Side-chain changes in a minibinder against a RES domain protein

The target was a RES domain-containing protein from Pleionea mediterranea, or possibly one domain of it: MQPVGRKKPDWQHFRIIHSKYPPVNIYQDNDEENFLLGELESQTSGRVINWEPFIDEEDMRTGYGWGAVIASFCYTNYGRFSTPELGCYYCASCPKTAIKEWSHHTAKTWRDDFGFTDDASAVVRCYVGEFTEELIDVREDDTLHDPADYSKTQSYAIQLRKENEYGILYKSVRNPGKECAALLRPVATTQVTQSTHYVLKFDGTEFINFASVSEFESLN

The starting design was a minibinder of 88 residues: MKKKTYIFDEEEYQILEKLLPMLSQGISLTDIVRAGKKKPKNSPLYKVTRFLEKYLGMSDDEILKLAEENEDKIVERLFYIKKNAKIR

Folding the sequences together gives this model.
């Protein structure tokens, strides 16, 4: 067995989540309304979930910039390094990589799980943060980068979490040449901040285009 | 506001359990209704539109019209229904 390498990535991390609201309305100076709408989404995804099965008490965080991080550990599903019993915070080395990763999994979910095969748009938010801890570096382990079979990576993530490791640094399968991380503990990142919104177009099979959303304000 | 409990049979509860993840995964209510109204009556997405009509009291066309300005409020009602749902 090769020695386990560790590295603290030197890049900011980017994570895409969906948004149901037009980006202009979200970024206007109406913070209480935007806060209430954000709490509704957090309430439905985060407040139903008892965090204690997923997050050690010492790792639990509250306050500005933690809601999206905590929700990702509690709102679980099958992923490369996650199961319904083990959540993680997936992120990427740049926004486009995060978009490609999100788009791949979301298109499969819409098409295969929901049977949704019609034209649609998605508005998504991008969260930005920084790493605070070293991650287990698996970038050179091809066996952990299978494009479809996640059973080995899921088992590996479970083992690493039992060992209290902070996360996993790997190559982006969906955007070759770029990097991804899967954080196993909330304390492996700083608080996150919202950045750019993106509009993605779904053609019934896959997401085919994206555009960043510019904000315009009338001074008159 | 007076609390209301919703009692569903198994099929209705399963529809609700599929609908809310669709919304949470970014499929708009408008897109769900547009797609679902075109599907065969036995399709899961068509059944979602019938569920919406029953529990929101709104036809497909009414949902599409009101969602232009009020989708967030309509969706909020759906999450409230789920929070107060019981099987049977």

The site included an aromatic patch, target W110, F114 and F116, bordered by D118 and A120, and a target loop carrying H18 and Y21. The binder met the patch mainly through helices 1 and 2 and the loop between them, while its helix 5 reached target Y21. All structures and outcomes here came from computer prediction, and none was measured in a laboratory. Each step changed binder residues in the current lead, the best design up to that point.

The first step was S24A+E76Y. Binder S24 had made a backbone hydrogen bond to target H18, and E76 had no lasting contact. Predicted affinity rose, and the variant became the current lead. In a shifted pose, A24 only grazed the target loop, while Y76 lay against target Y21 and G38. The added aromatic packing was a plausible cause, although neither change was tested alone.

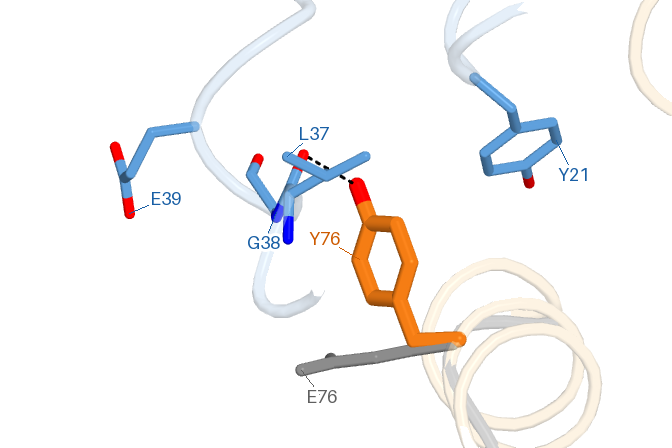
E76Y near target Y21, L37, G38 and E39, with the old binder laid onto the new pose, the old side chain in gray, the new in orange and target residues in blue. Each close-up shows one of several predicted models, with close polar atoms joined by dashes; a bond that most other predictions lack is treated as absent in the text.

G26L replaced a loop glycine that lightly brushed target H18 and W110. The variant scored far below the current lead and could not be placed reliably on the target. The loop probably needed either the small size of glycine or its unusual backbone freedom.

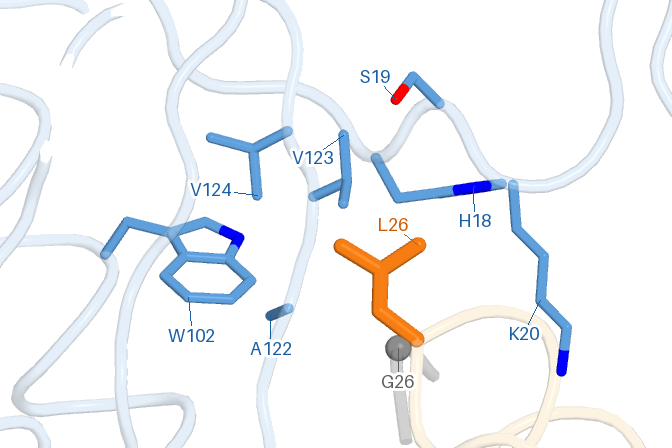
G26L near target H18, S19, W102 and A122.

L45K put a charge in helix 3, where leucine had rested on target F116. Predicted affinity fell sharply, and no dependable pose emerged. Burying a lysine among nonpolar groups is costly, and may have disturbed either the interface or the binder's own fold.

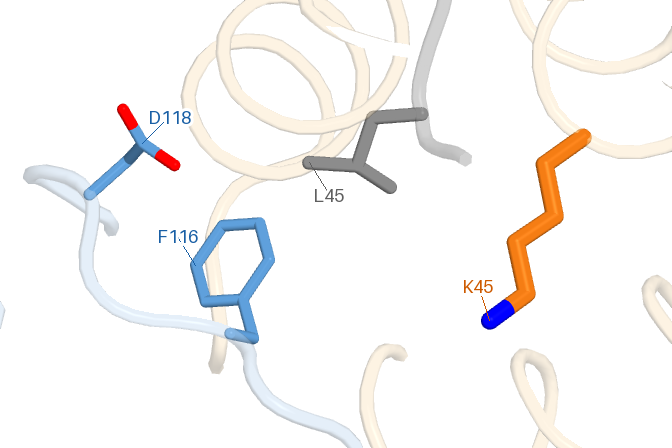
L45K near target F116 and D118, with the variant laid onto the earlier pose.

A35G+K82I altered an alanine that sat against target F116 and D118 and a lysine that skimmed target Q28. The pair was predicted to weaken binding greatly. The pose moved, G35 scarcely reached target D118, and I82 found no regular partner, though binder G26 gained a backbone hydrogen bond to target H18. Glycine may have cost both packing and stability in helix 2, but its effect could not be separated from that of K82I.

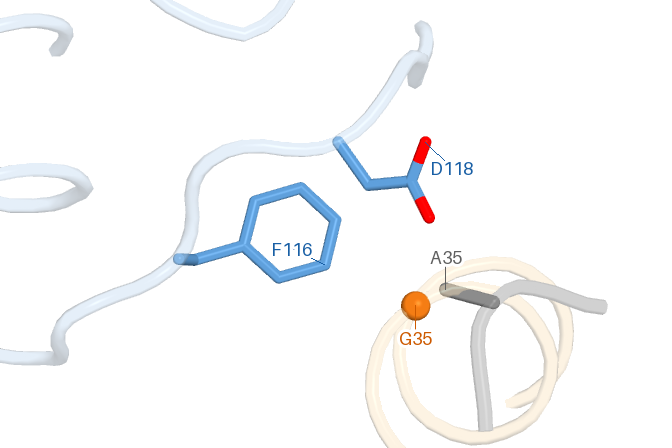
A35G near target F116 and D118.

D31R reversed the charge of a helix 2 residue that touched target A120 and hydrogen-bonded to the backbone of S121. Predicted affinity fell steeply, leaving the binder's placement uncertain. Arginine was perhaps too long for a position so close to the target strand, and its side chain could not accept a hydrogen bond as aspartate could.

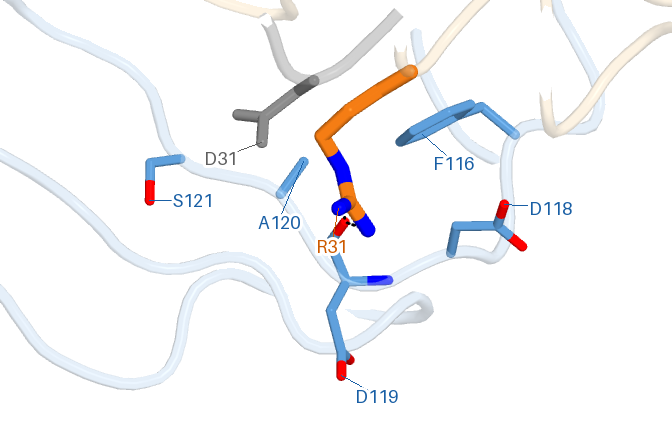
D31R near target F116, D118, A120 and S121.

I27V trimmed the loop residue that nestled among target W110, F114 and F116. It scored far below the current lead. V27 kept contact with target W110 and F116 but not F114. With one carbon fewer, valine probably filled the space between the rings less completely.

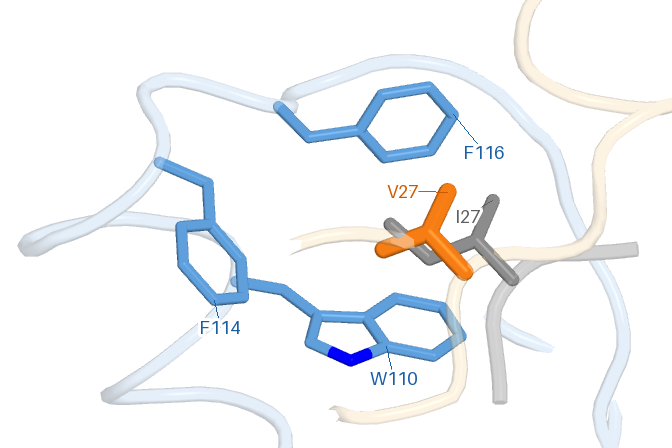
I27V near target W110, F114 and F116.

I27L rearranged the same side chain, facing the same aromatic patch, without changing its size. It was predicted to strengthen binding and was carried forward. L27 also touched target W110 and F116 without F114, so losing F114 could not by itself explain the valine result. The contacts did not distinguish the two variants; leucine's longer reach and more distant branch point may have given a closer fit.

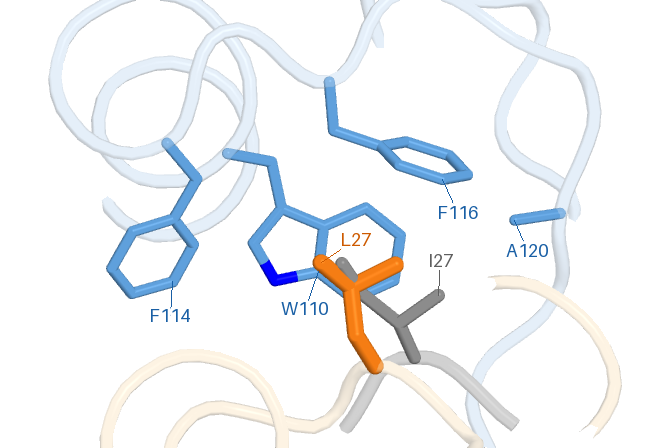
I27L near target W110, F114, F116 and A120.

V75Y enlarged a helix 5 residue that leaned on target Y21. A large fall in predicted affinity followed. Y75 lost that packing and only brushed target P22, while binder K18 gained a hydrogen bond to the backbone of target D113. The ring seemed too large for the place valine had occupied.

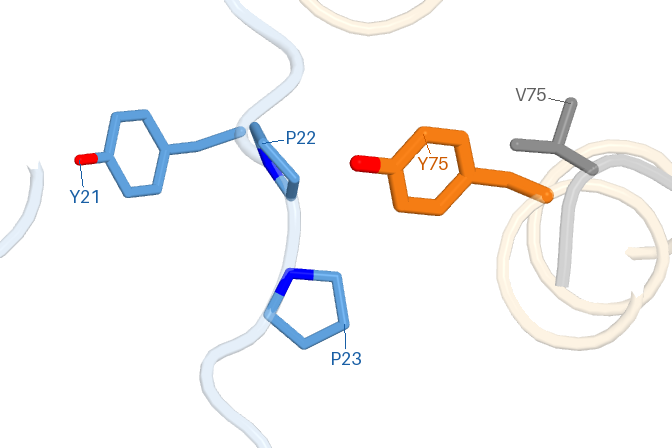
V75Y near target Y21, P22 and P23.

D72Y, a turn earlier in the helix, replaced an aspartate lying against target K20 and Y21. The variant scored below the current lead. The binder shifted, and Y72 met target Y21 and P22. Removing a negative charge beside target K20 may have cost more than the ring supplied.

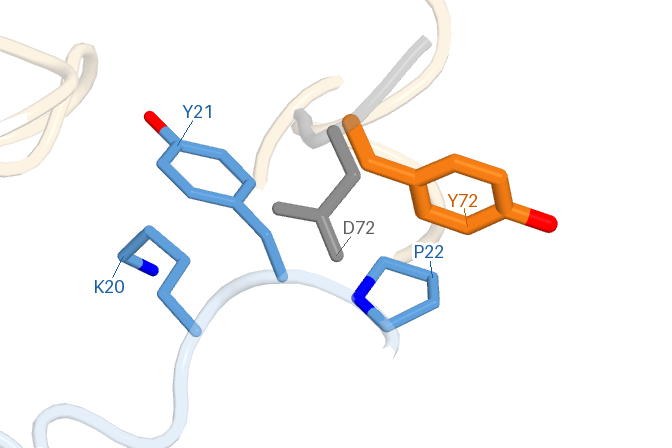
D72Y near target K20, Y21 and P22.

D31Q substituted a longer, neutral side chain for the aspartate at target A120 and S121. Predicted affinity fell. Q31 kept the hydrogen bond to the S121 backbone but leaned on target F116 in an altered pose. Binder L27 reached target F114, and binder K38 took over the salt bridge to target D118 from K39, which turned to the backbone of target G115. Binder A35 lost target D118, and binder Y76 lost target Y21. The cost may have come from this wider rearrangement.

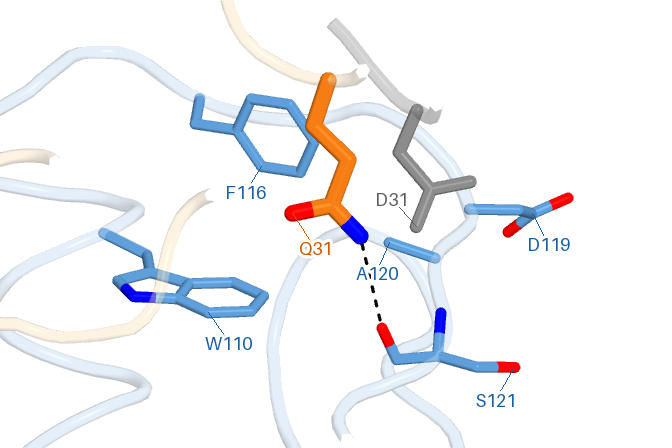
D31Q near target F116, A120 and S121.

In M1F+A35L+E71H+Y80Q, only A35 had been in regular contact, with target F116 and D118. The combination was predicted to weaken binding severely and gave no trustworthy pose. Crowding by leucine in a space suited to alanine was a reasonable suspicion, but the other changes may have contributed.

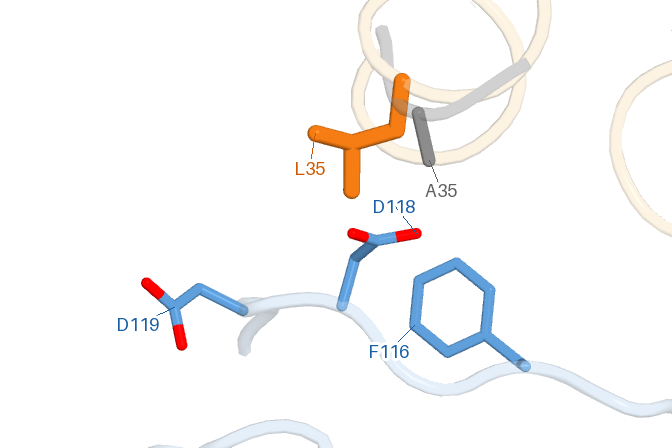
A35L near target F116, D118 and D119.

L27Y introduced a ring where leucine had touched target W110 and F116. The design scored far below the current lead, with no convincing bound arrangement. Tyrosine was probably too bulky or too polar. Together with the valine result, this suggested a narrow preference for an aliphatic side chain of leucine's size.

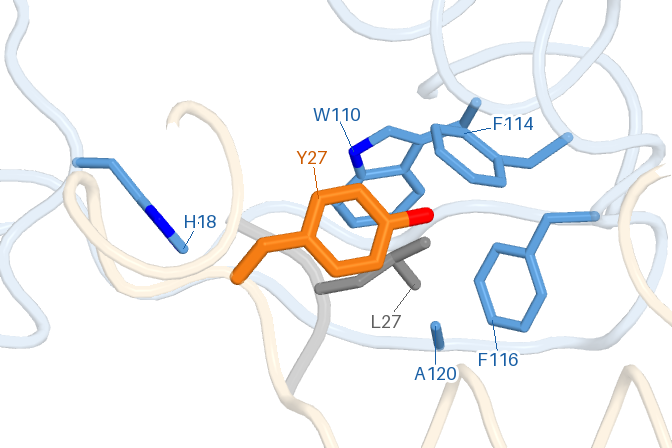
L27Y near target H18, W110, F114 and F116.

P21T+M22Q+L23F+Y76R involved both parts of the interface. Binder P21 and M22 had rested on target F114, L23 had grazed target H18 and Y21, and Y76 had covered target Y21, L37 and L40. Predicted affinity fell a long way. Q22 stayed on target F114 and F23 reached target Y21, but T21 only skimmed target V24, and R76 hardly met target F35 and E39. Contacts around the aromatic patch were reshuffled, and binder D31 lost its hydrogen bond to target S121. Polar groups in place of hydrophobic packing were a likely burden, though no single change could be blamed.

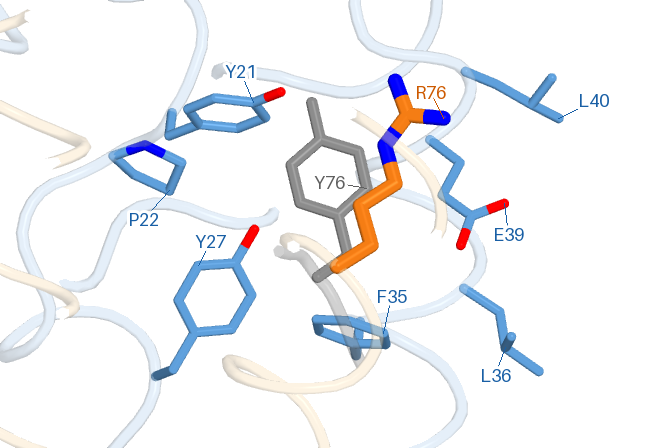
Y76R near target Y21, F35, L36 and E39.

L23D+V75A changed a leucine at the fringe of target H18 and Y21, along with the valine resting on Y21. The result scored far below the current lead. D23 scarcely met target K20, and A75 made no sustained contact. As the pose shifted, binder D31 left target A120 and S121 for F116, and binder K39 lost its salt bridge to target D118. Less nonpolar bulk may have loosened the support for the whole binding face, with the share of each change unknown.

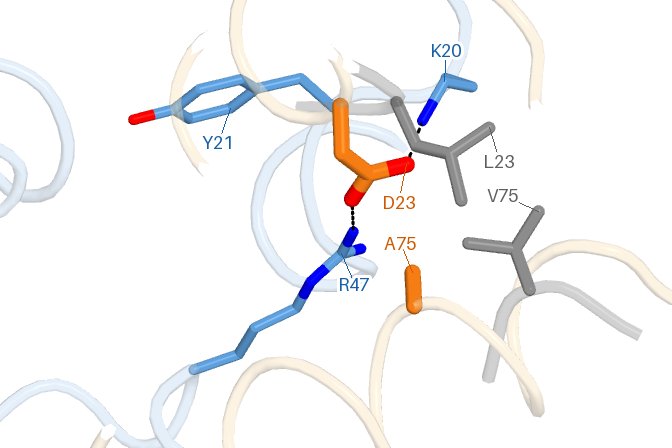
L23D+V75A near target K20, Y21 and R47.

Next came P21L+Q25Y+Y76W+K83E. Binder P21 and Q25 had touched target F114, and Q25 had also made a backbone hydrogen bond to target W110. Binder Y76 had lain on target Y21, L37 and L40, while K83 had no stable partner. Predicted affinity rose, and all four changes passed into the current lead.

In the adjusted pose, L21 remained on target F114, and Y25 kept the glutamine's contacts while adding packing on target H18 and T109 and a hydrogen bond to N77. W76 spread across target Y21, P22, F35, L36 and E39, and E83 met target N25. Elsewhere, binder A24 gained a backbone hydrogen bond to target H18, binder F79 reached target P22 and F35, and binder L45 left target F116. Broader nonpolar packing along helix 5 offered one explanation, but the gain belonged to the set as a whole.

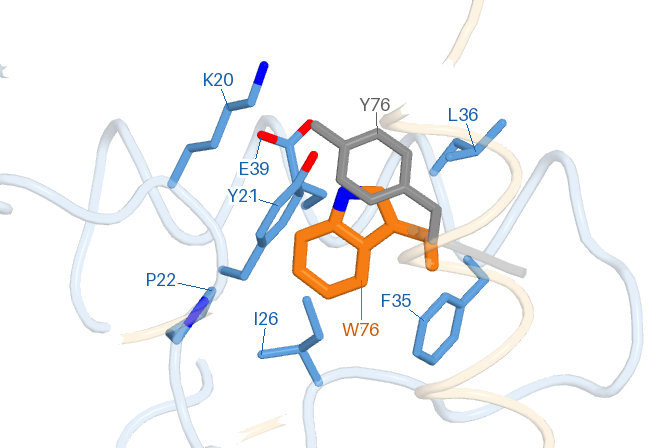
Y76W near target Y21, P22, F35, L36 and E39.

Y25N+D31Q removed the ring that reached target H18, N77 and T109, and again replaced the aspartate at target A120 and S121. Predicted affinity was essentially unchanged, and the current lead stayed. Binder N25 retained the backbone hydrogen bond to target W110 and the packing on F114, although binder A24 lost its bond to target H18. Q31 again met target F116 and the S121 backbone, and binder L27 reached target F114. Binder A35 and K39 let go of target D118, with K39 bonding to target G115 and T117 instead. Glutamine may have been tolerated this time because helix 5 kept its contacts.

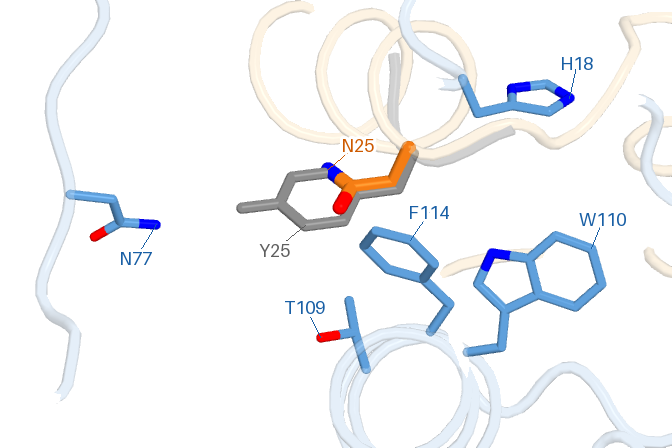
Y25N near target H18, N77, T109, W110 and F114.

Y25N was then made alone, taking the same ring away from target H18, N77 and T109. It scored about level with the current lead and was not adopted. Binder N25 still held target W110 and F114, and binder L45 returned to target F116. The tyrosine's extra contacts therefore appeared dispensable, which pointed to the other changes introduced with it as the likelier source of that earlier gain.

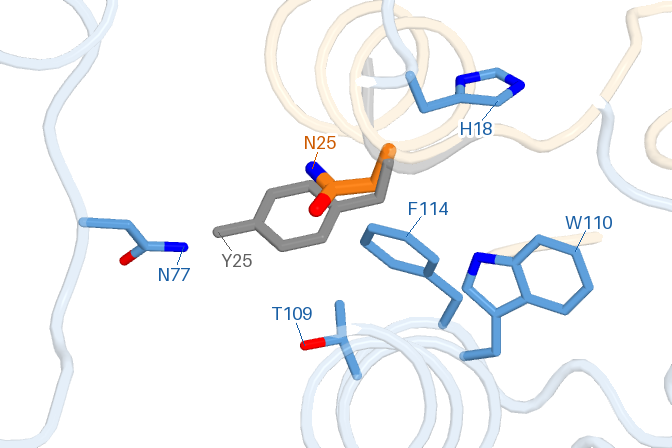
Y25N alone, near target H18, N77, T109, W110 and F114.

K4N+L21V+M22K+G26V replaced a lysine with no persistent contact, two residues lying on target F114, and the glycine that lightly met target H18, W110, S121 and A122. The set was predicted to weaken binding greatly, and no reliable pose was found. Valine in the tight loop, echoing G26L, and lysine against an aromatic ring were both plausible causes, but neither was isolated.

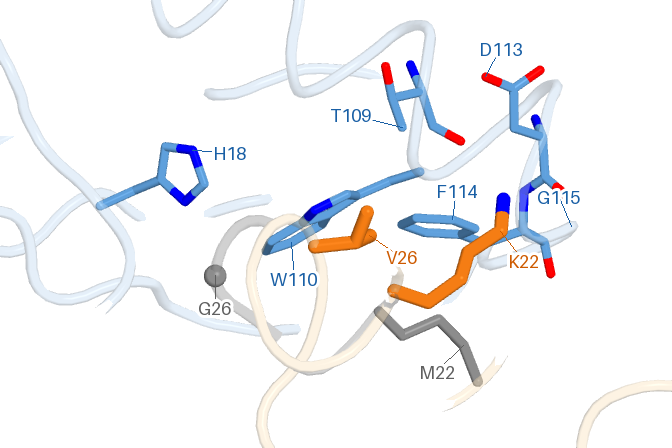
G26V and M22K near target H18, W110, D113 and F114, with the variant laid onto the earlier pose.

The best design overall carried P21L+S24A+Q25Y+I27L+E76W+K83E. It scored far above the starting design, and its interface was predicted with confidence. Its sequence was: MKKKTYIFDEEEYQILEKLLLMLAYGLSLTDIVRAGKKKPKNSPLYKVTRFLEKYLGMSDDEILKLAEENEDKIVWRLFYIKENAKIR

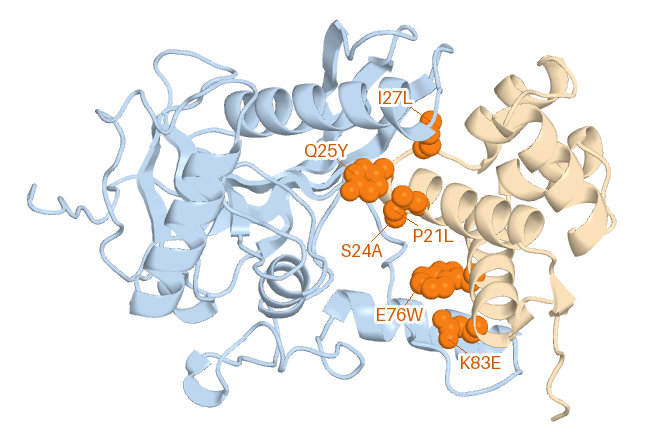
The whole final complex, with the target in pale blue, the binder in pale orange and the side chains that differ from the start as orange spheres.

The predictions favored a binder that covered two nonpolar regions with closely fitted side chains. At target W110, F114 and F116, they favored leucine at binder position 27, glycine at 26 and alanine at 35, with nonpolar residues at 21, 22 and 45. Binder position 25 accepted tyrosine or asparagine, each preserving the backbone hydrogen bond to target W110. At target Y21, P22, F35 and L36, the preferred arrangement was a large aromatic residue at binder position 76, flanked by a compact V75 and by F79. The evidence for positions 21, 22, 35 and 76 came only from combined changes.

Around these regions, the favored design placed binder D72 in a salt bridge with target K20 and binder D31 against the backbone of target S121, where glutamine was tolerated in only one setting. Binder K38 and K39 paired with target D118, and binder R77 with target E32, although none of those three binder residues was varied. The changes to avoid, by these predictions, were added bulk at binder position 26, valine or tyrosine at 27, tyrosine at 72 or 75, and a positive charge at 31 or 45. Combinations that resized position 35 or put a charge at 22, 23 or 76 were also strongly disfavored.